A nanobody against a GCN5-related N-acetyltransferase

The target is a GCN5-related N-acetyltransferase from Chloroflexota, possibly one domain of the full protein. The structures and binding effects described here all come from computation, and none has been measured.

Target sequence: MTIVVVQTRPEHIPQLVIHQQVCFPHLHPDDHFDAENFANHLRLFPEGQHVALDGDRVVGQSSTFRISGEKVFHHHTFEEIVDHGNFGNHDPAGEWLYGADMSVHPDYRGRGISRMLYDARKALIRRLGLKGMVAGGMLPGYAAYRDQMTVEEYVDAVVAGRLTDPTLTPQLRNGFTVRGIIYNHIRDSNMPHAALIVWEP

Starting nanobody: QVQLVESGGGLVQPGGSLRLSCAASGFTFSDYSMNWYRQVPGQGLEWVTSIWSDGETFYADSVKGRFTVSRDNPKSTVSLQMNSLKPEDTGVYYCMAKHHENPGIRHWGQGTQVTVSS

Structure prediction before any mutation:
Amino acid sequence: MTIVVVQTRPEHIPQLVIHQQVCFPHLHPDDHFDAENFANHLRLFPEGQHVALDGDRVVGQSSTFRISGEKVFHHHTFEEIVDHGNFGNHDPAGEWLYGADMSVHPDYRGRGISRMLYDARKALIRRLGLKGMVAGGMLPGYAAYRDQMTVEEYVDAVVAGRLTDPTLTPQLRNGFTVRGIIYNHIRDSNMPHAALIVWEP
Amino acid sequence: QVQLVESGGGLVQPGGSLRLSCAASGFTFSDYSMNWYRQVPGQGLEWVTSIWSDGETFYADSVKGRFTVSRDNPKSTVSLQMNSLKPEDTGVYYCMAKHHENPGIRHWGQGTQVTVSS
């Protein structure tokens, strides 16, 4: 069984819509990328969109757009920066690659697929001469510690290796560093904050 | 006073057909893509099909070849022809309108029940 990463094509769109629902089953459809979103990503920035395939089956995906440092390092919510999934903030002259989404099918986790998708992003960054990539890294493990420590203390502990986080720890292992916290990045009273993560070649 | 009203649901035997309709009012229908979602018992909402303002269509693999979406802009309606129905197609079917230029503007209908059972 061989997994390959390729640039997303229009025929992948129906599977990508289902992939969103499979990977984020607790989110309302208004919070998933839909077919119009994926088609718009291909129109605006086709080389930035990748899928991981097992045969014809989409088992992973990576969605990106280009953005200026002025915009990406200024405070933003997820919905603002991704323009409700349409990537309206995509700037063809942007010096940073924004990682809007990276997801792997639950049955395919633990097989190195996210690393393959990150490698595709890194290759793109080098090919385009970009400064690196930036994302708002989710912190799913923080909920268990919210009454014990601040989000800053939690992130510091994960960076130091005293704690692990199911999302941030793999990102650190892929060469990201934490440059700050994006407070209230998503509208979730339990876990609203994200780590501002950056990777540079 | 935006409204989306689904109709045409009901009980049907496996292999049967149904035609769902969604009547829209209170907005400029031709500026919107139209979408069908279904809620299967015990699961979240599942995307079924989309038809864009220019008529382009997309289908989930689970319904491709069996379902056909169409729209009638003068009548402000979207329809879903459902053929070769299976028990797995059972659920509440919702139509959703999304503005093609303002993606945060979305409207949901109240749903219509489809039951596929012997």
């Amino acid at each position: 069984m061989t997994i390959v990463v390729v640039q997303t094509r229009p025929e992948h769109i129906p599977q990508l819509v289902i992939h969103q629902q499979v990977c984020f089953p607790h989110l309302h459809p208004d919070d998933h990328f839909d077919a119009e979103n994926f088609a718009n990503h291909l129109r605006l920035f086709p080389e930035g969109q990748h899928v991981a395939l097992d045969g014809d089956r989409v088992v992973g995906q990576s969605s990106t757009f280009r953005i200026s440092g002025e915009k990406v390092f200024h405070h933003h919510t997820f919905e603002e920066i991704v323009d409700h999934g349409n990537f309206g903030n995509h700037d063809p002259a942007g010096e940073w690659l924004y990682g809007a989404d990276m997801s792997v099918h639950p049955d395919y986790r633990g097989r190195g697929i996210s690393r393959m998708l990150y490698d595709a992003r890194k290759a793109l960054i080098r090919r385009l001469g970009l400064k690196g990539m930036v994302a708002g890294g989710m912190l799913p493990g923080y909920a268990a510690y919210r009454d014990q420590m601040t989000v800053e203390e939690y992130v510091d502990a994960v960076v130091a290796g005293r704690l692990t986080d199911p999302t941030l720890t793999p990102q650190l292992r892929n060469g990201f560093t934490v440059r700050g916290i994006i407070y209230n990045h998503i509208r979730d009273s339990n876990m609203p904050h994200a780590a501002l993560i950056v990777w540079e070649p | 006073q935006v409204q989306l009203v689904e109709s045409g649901g009901g009980l049907v035997q496996p292999g049967g057909s149904l035609r769902l309709s969604c009547a829209a009012s209170g907005f400029t229908f031709s500026d919107y893509s139209m979408n069908w979602y279904r809620q299967v018992p015990g699961q979240g909402l599942e995307w079924v099909t989309s038809i864009w303002s220019d008529g382009e269509t997309f289908y989930a693999d689970s319904v491709k070849g069996r379902f056909t979406v169409s729209r009638d802009n003068p009548k402000s309606t979207v329809s879903l022809q459902m053929n070769s129905l299976k028990p797995e197609d059972t659920g509440v079917y919702y139509c959703m309108a999304k503005h093609h230029e303002n993606p945060g503007i979305r409207h949901w209908g109240q749903g219509t029940q489809v039951t596929v059972s012997s």

Numbering runs sequentially along each chain and follows no antibody scheme. The starting nanobody uses both its framework and its loops. Framework W47 lies against target helix residues P14, V17 and I18, while Y37, L45 and W108 gather around target P29. In CDR2, W52 and F58 rest on helical surface. S33 in CDR1, with K98 and R106 in CDR3, meets an acidic stretch formed by target D30, D34 and E36.

Trial 1 is T57K/P103E. In CDR2, T57 has no steady target contact, and in CDR3, P103 rests on target loop residues H84 and N86. The pair is predicted to strengthen binding. K57 also makes no lasting contact. E103 keeps the loop contacts but brings a negative charge near target E36, and binder R106 loses its hydrogen bond to the target D30 backbone. These contacts do not explain the gain, and neither mutation can be credited alone. Both are carried forward.

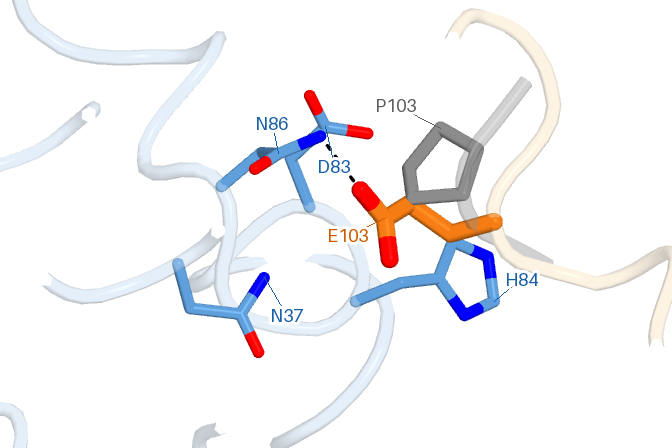
P103E beside target N37, D83, H84 and N86, with the old side chain gray, the new one orange and target residues blue. Here and below, any dashes link polar atoms that lie close in one sampled model; the text counts only contacts that most of the models share.

Trial 2 is R106E, replacing the arginine that lies against target D30 and forms a salt bridge with it. This leaves the nanobody a much weaker binder in the prediction. No reliable pose emerges, plausibly because an attraction to D30 becomes a repulsion.

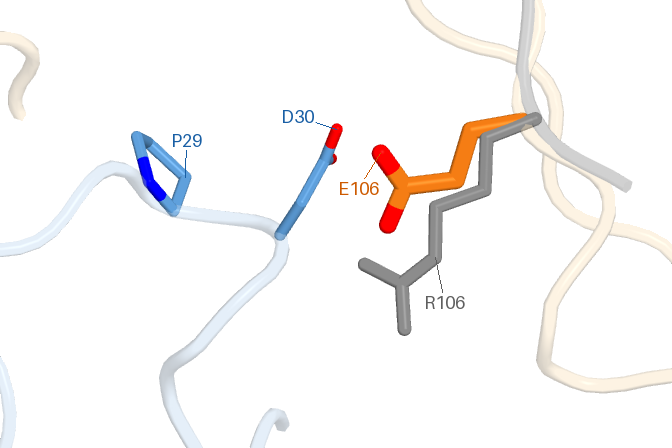
R106E, overlaid on the earlier pose, with target P29 and D30.

Trial 3, R106N, puts a neutral amide in place of the same D30 partner. There is reason to expect that it makes binding much weaker. Again the nanobody has no convincing placement. Repulsion cannot account for this result, so the position probably needs arginine's positive charge, its reach, or both.

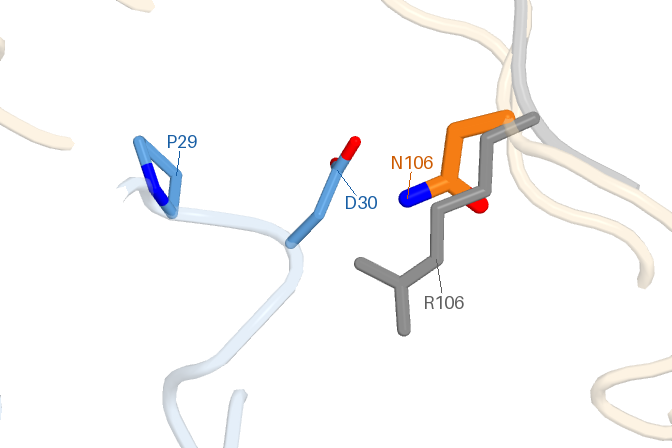
R106N, overlaid on the earlier pose, with target P29 and D30.

Trial 4 is S33A, removing the hydroxyl that hydrogen-bonds to target E36. It is predicted to weaken binding greatly. The model gives no dependable pose. The lost hydrogen bond may contribute, though it need not be the whole cause.

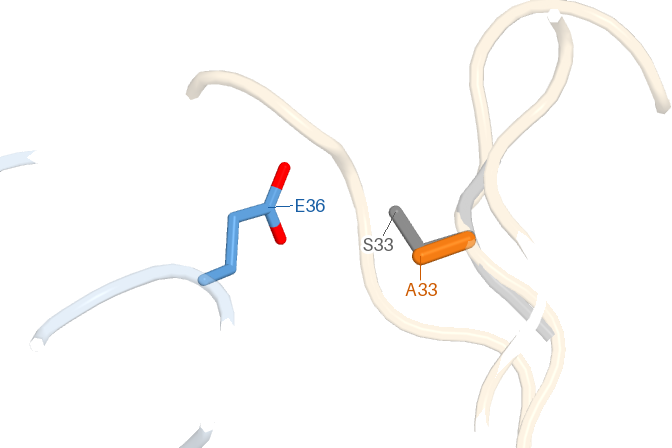
S33A, overlaid on the earlier pose, with target E36.

Trial 5 is W52F, where the tryptophan lies on target E36 and A39. It leaves the nanobody a much stronger predicted binder. F52 keeps both contacts and adds target A35, suggesting that the smaller ring sits more closely on this helix. Binder R106 trades its D30 salt bridge for one with target D34 and gains hydrogen bonds to the backbones of target P29 and H32, while binder A60 leaves target I18. W52F joins the best design so far.

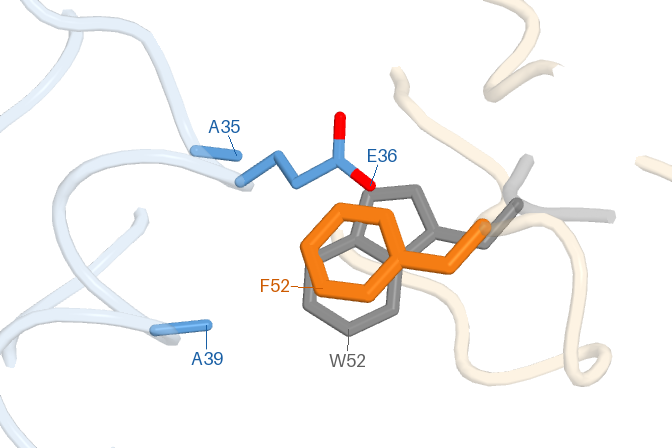
W52F with target A35, E36 and A39.

Trial 6, E103P, restores the original proline in place of a glutamate whose backbone now hydrogen-bonds to target H84. There is reason to expect that it makes binding stronger. P103 rests on target H84 and N86. Binder R106 gives up its recent contacts and returns to target D30, with both a salt bridge and a backbone hydrogen bond, and W108 now presses on D30 too. Proline may help by stiffening CDR3 and removing a negative charge near an acidic surface. The mutation is kept, alongside F52 and K57.

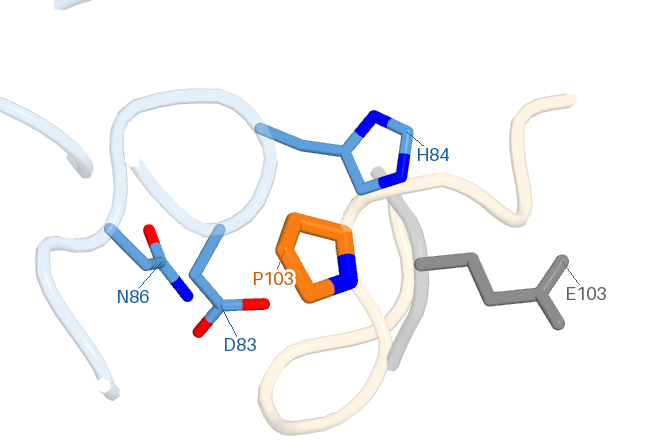
E103P with target D83, H84 and N86.

Trial 7 is S33G/P103I, changing the serine bonded to target E36 and the proline on target H84 and N86. The pair is predicted to weaken binding. I103 preserves the loop contacts, while G33 has no steady contact. Either the missing hydroxyl or looser loops could be responsible. A pose survives here without the serine's hydrogen bond, so its loss may not fully explain the alanine result.

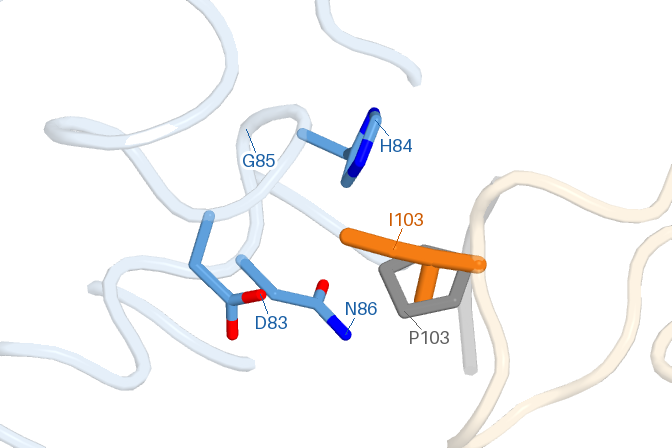
P103I with target D83, H84, G85 and N86.

Trial 8, S33Q/P103Y, enlarges the same two residues, which face target E36 and the H84 loop respectively. It leaves the nanobody a far weaker binder by prediction. No credible complex forms in the model. Crowding at either site is possible, but this trial cannot separate them.

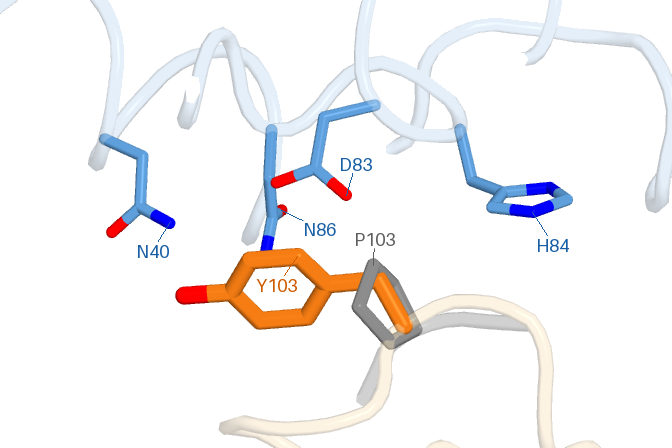
P103Y, overlaid on the earlier pose, with target N40, D83, H84 and N86.

Trial 9 is F58D, at a ring that covers target I13, P14 and A35. There is reason to expect that it makes binding far weaker. The pose becomes uncertain. A short, charged side chain is probably a poor cover for this nonpolar patch, since burying it would cost its contacts with water.

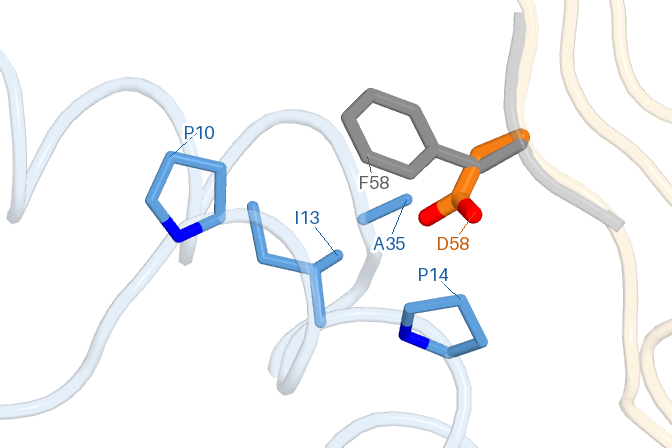
F58D, overlaid on the earlier pose, with target P10, I13, P14 and A35.

Trial 10 is Y59F, at a CDR2 tyrosine that only grazes target P14. It is predicted to leave binding essentially unchanged. F59 makes the same faint contact, so the hydroxyl seems to add little. The best design so far keeps Y59.

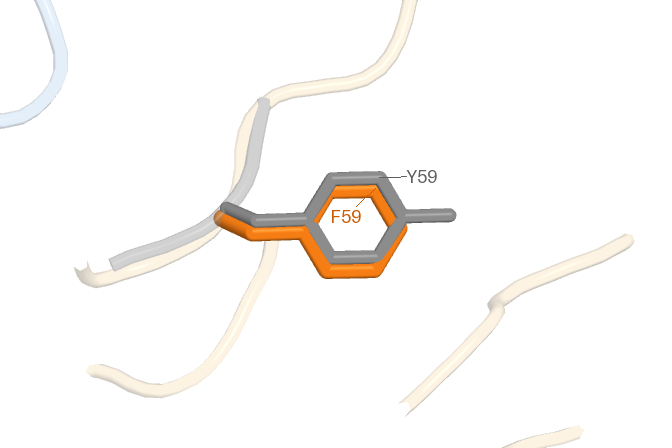
Y59F, with no target residue near enough to be drawn.

Trial 11 is S33T/F52M. The serine bonds to target E36, and the phenylalanine spans target A35, E36 and A39. The pair leaves the nanobody a weaker predicted binder. T33 retains the hydrogen bond, but M52 touches only E36. A flexible chain may cover the helix less well than a flat ring, although threonine's extra methyl could also carry a cost.

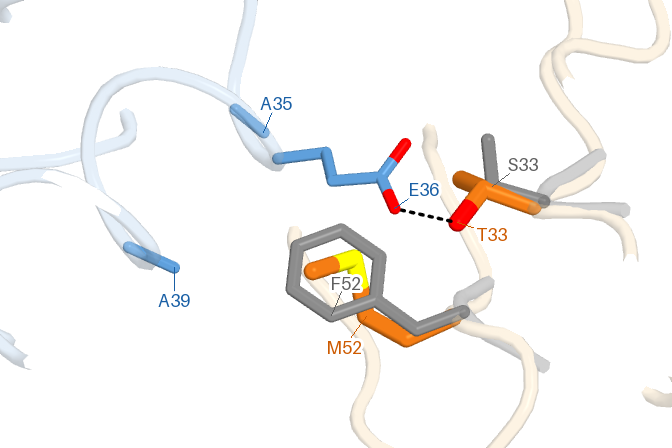
S33T/F52M with target A35, E36 and A39.

Trial 12, S33I, gives the hydrogen-bond partner of target E36 a branched, nonpolar side chain. There is reason to expect that it makes binding much weaker. The model finds no trustworthy pose. Isoleucine cannot replace the hydroxyl and likely crowds the carboxylate.

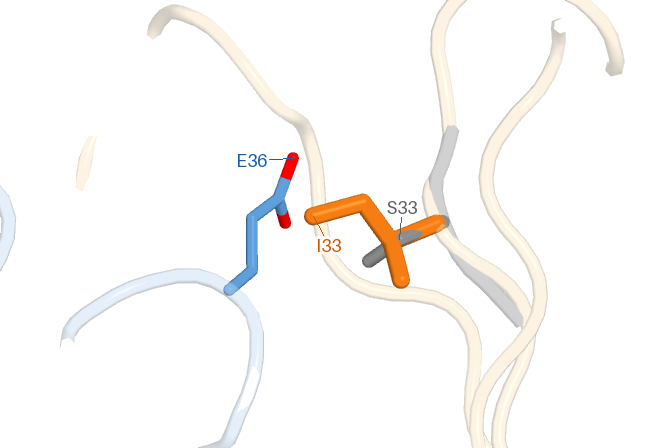
S33I, overlaid on the earlier pose, with target E36.

Trial 13 is K98Y, replacing the lysine that forms salt bridges with target D34 and E36. It is predicted to weaken binding sharply. No pose can be assigned with confidence. A bulky neutral ring is presumably a poor substitute for a flexible positive side chain serving two acids.

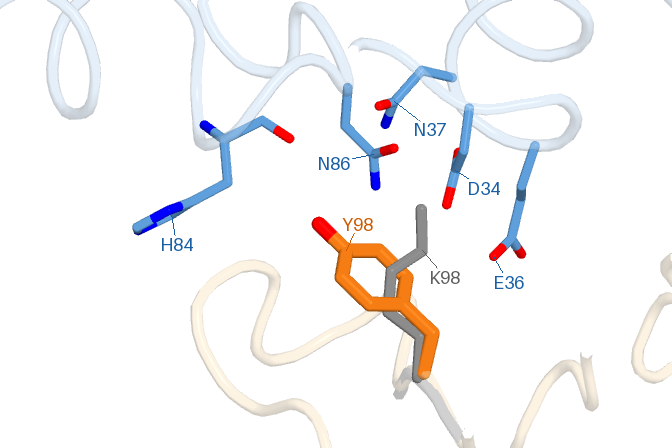
K98Y, overlaid on the earlier pose, with target D34, E36, N37, H84 and N86.

Trial 14 is F52Y/G104R. F52 sits on target A35, E36 and A39, and G104 in CDR3 just brushes target H84. The pair leaves the nanobody a much weaker binder in the model, without a reliable pose. The added hydroxyl may fit poorly against the helix, or arginine may overfill the space at 104. Neither cause is isolated.

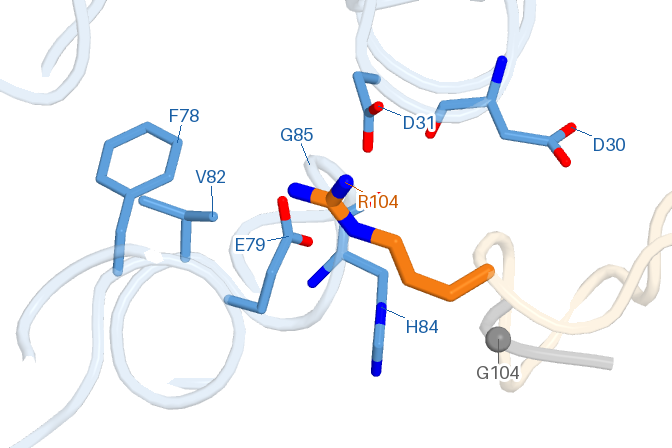
G104R, overlaid on the earlier pose, with target D30, D31, F78, E79, V82, H84 and G85.

Trial 15 is F58W, enlarging the ring on target I13, P14 and A35. There is reason to expect that it makes binding neither stronger nor weaker. W58 keeps those contacts and reaches target P10, but binder W47 loses target I18. The gain and loss may cancel, and F58 stays.

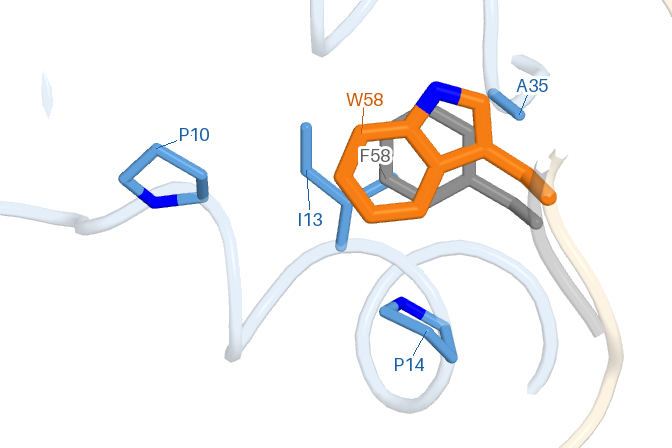
F58W with target P10, I13, P14 and A35.

Trial 16 is S33Q alone, again at the serine bonded to target E36. It is predicted to weaken binding greatly, and no stable placement is found. Glutamine can donate hydrogen bonds but is probably too long for this site. It is enough by itself to produce a loss like that in trial 8, so the effect of P103Y remains unknown.

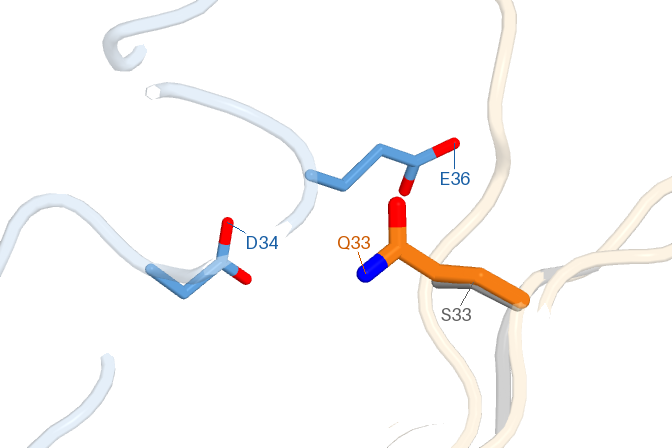
S33Q, overlaid on the earlier pose, with target D34 and E36.

The best design overall comes from trial 6 and differs from the start by W52F/T57K. It is predicted to bind far more strongly, with a confidently modelled interface. W52F has direct support from a single mutation, whereas T57K is never tested alone.

Final nanobody: QVQLVESGGGLVQPGGSLRLSCAASGFTFSDYSMNWYRQVPGQGLEWVTSIFSDGEKFYADSVKGRFTVSRDNPKSTVSLQMNSLKPEDTGVYYCMAKHHENPGIRHWGQGTQVTVSS

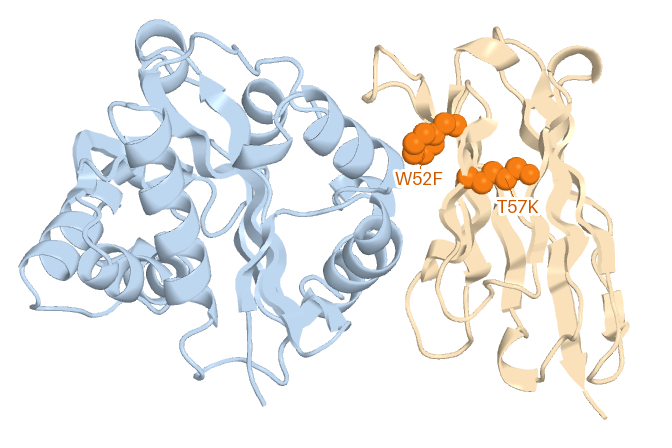
The final complex, with the target pale blue, the binder pale orange and the side chains that differ from the start as orange spheres.

Against this target, the predictions favor positive and small polar side chains facing the acidic stretch: binder R106 at target D30, K98 at D34 and E36, and S33 at E36, which also takes a hydrogen bond from binder H100. The helical surfaces suit aromatic rings, with phenylalanine preferred at binder 52 and either phenylalanine or tryptophan at 58. Proline at binder 103 is favored over glutamate against the target's H84 loop when F52 is present. Framework Y37, L45, W47 and W108 complete the interface, including backbone hydrogen bonds from L45 and W47 to target Q21, though none is varied here. The predictions argue against giving up the positive side chains at binder 98 or 106, putting an acid at 58, or replacing the serine at 33, especially with alanine or a much larger residue.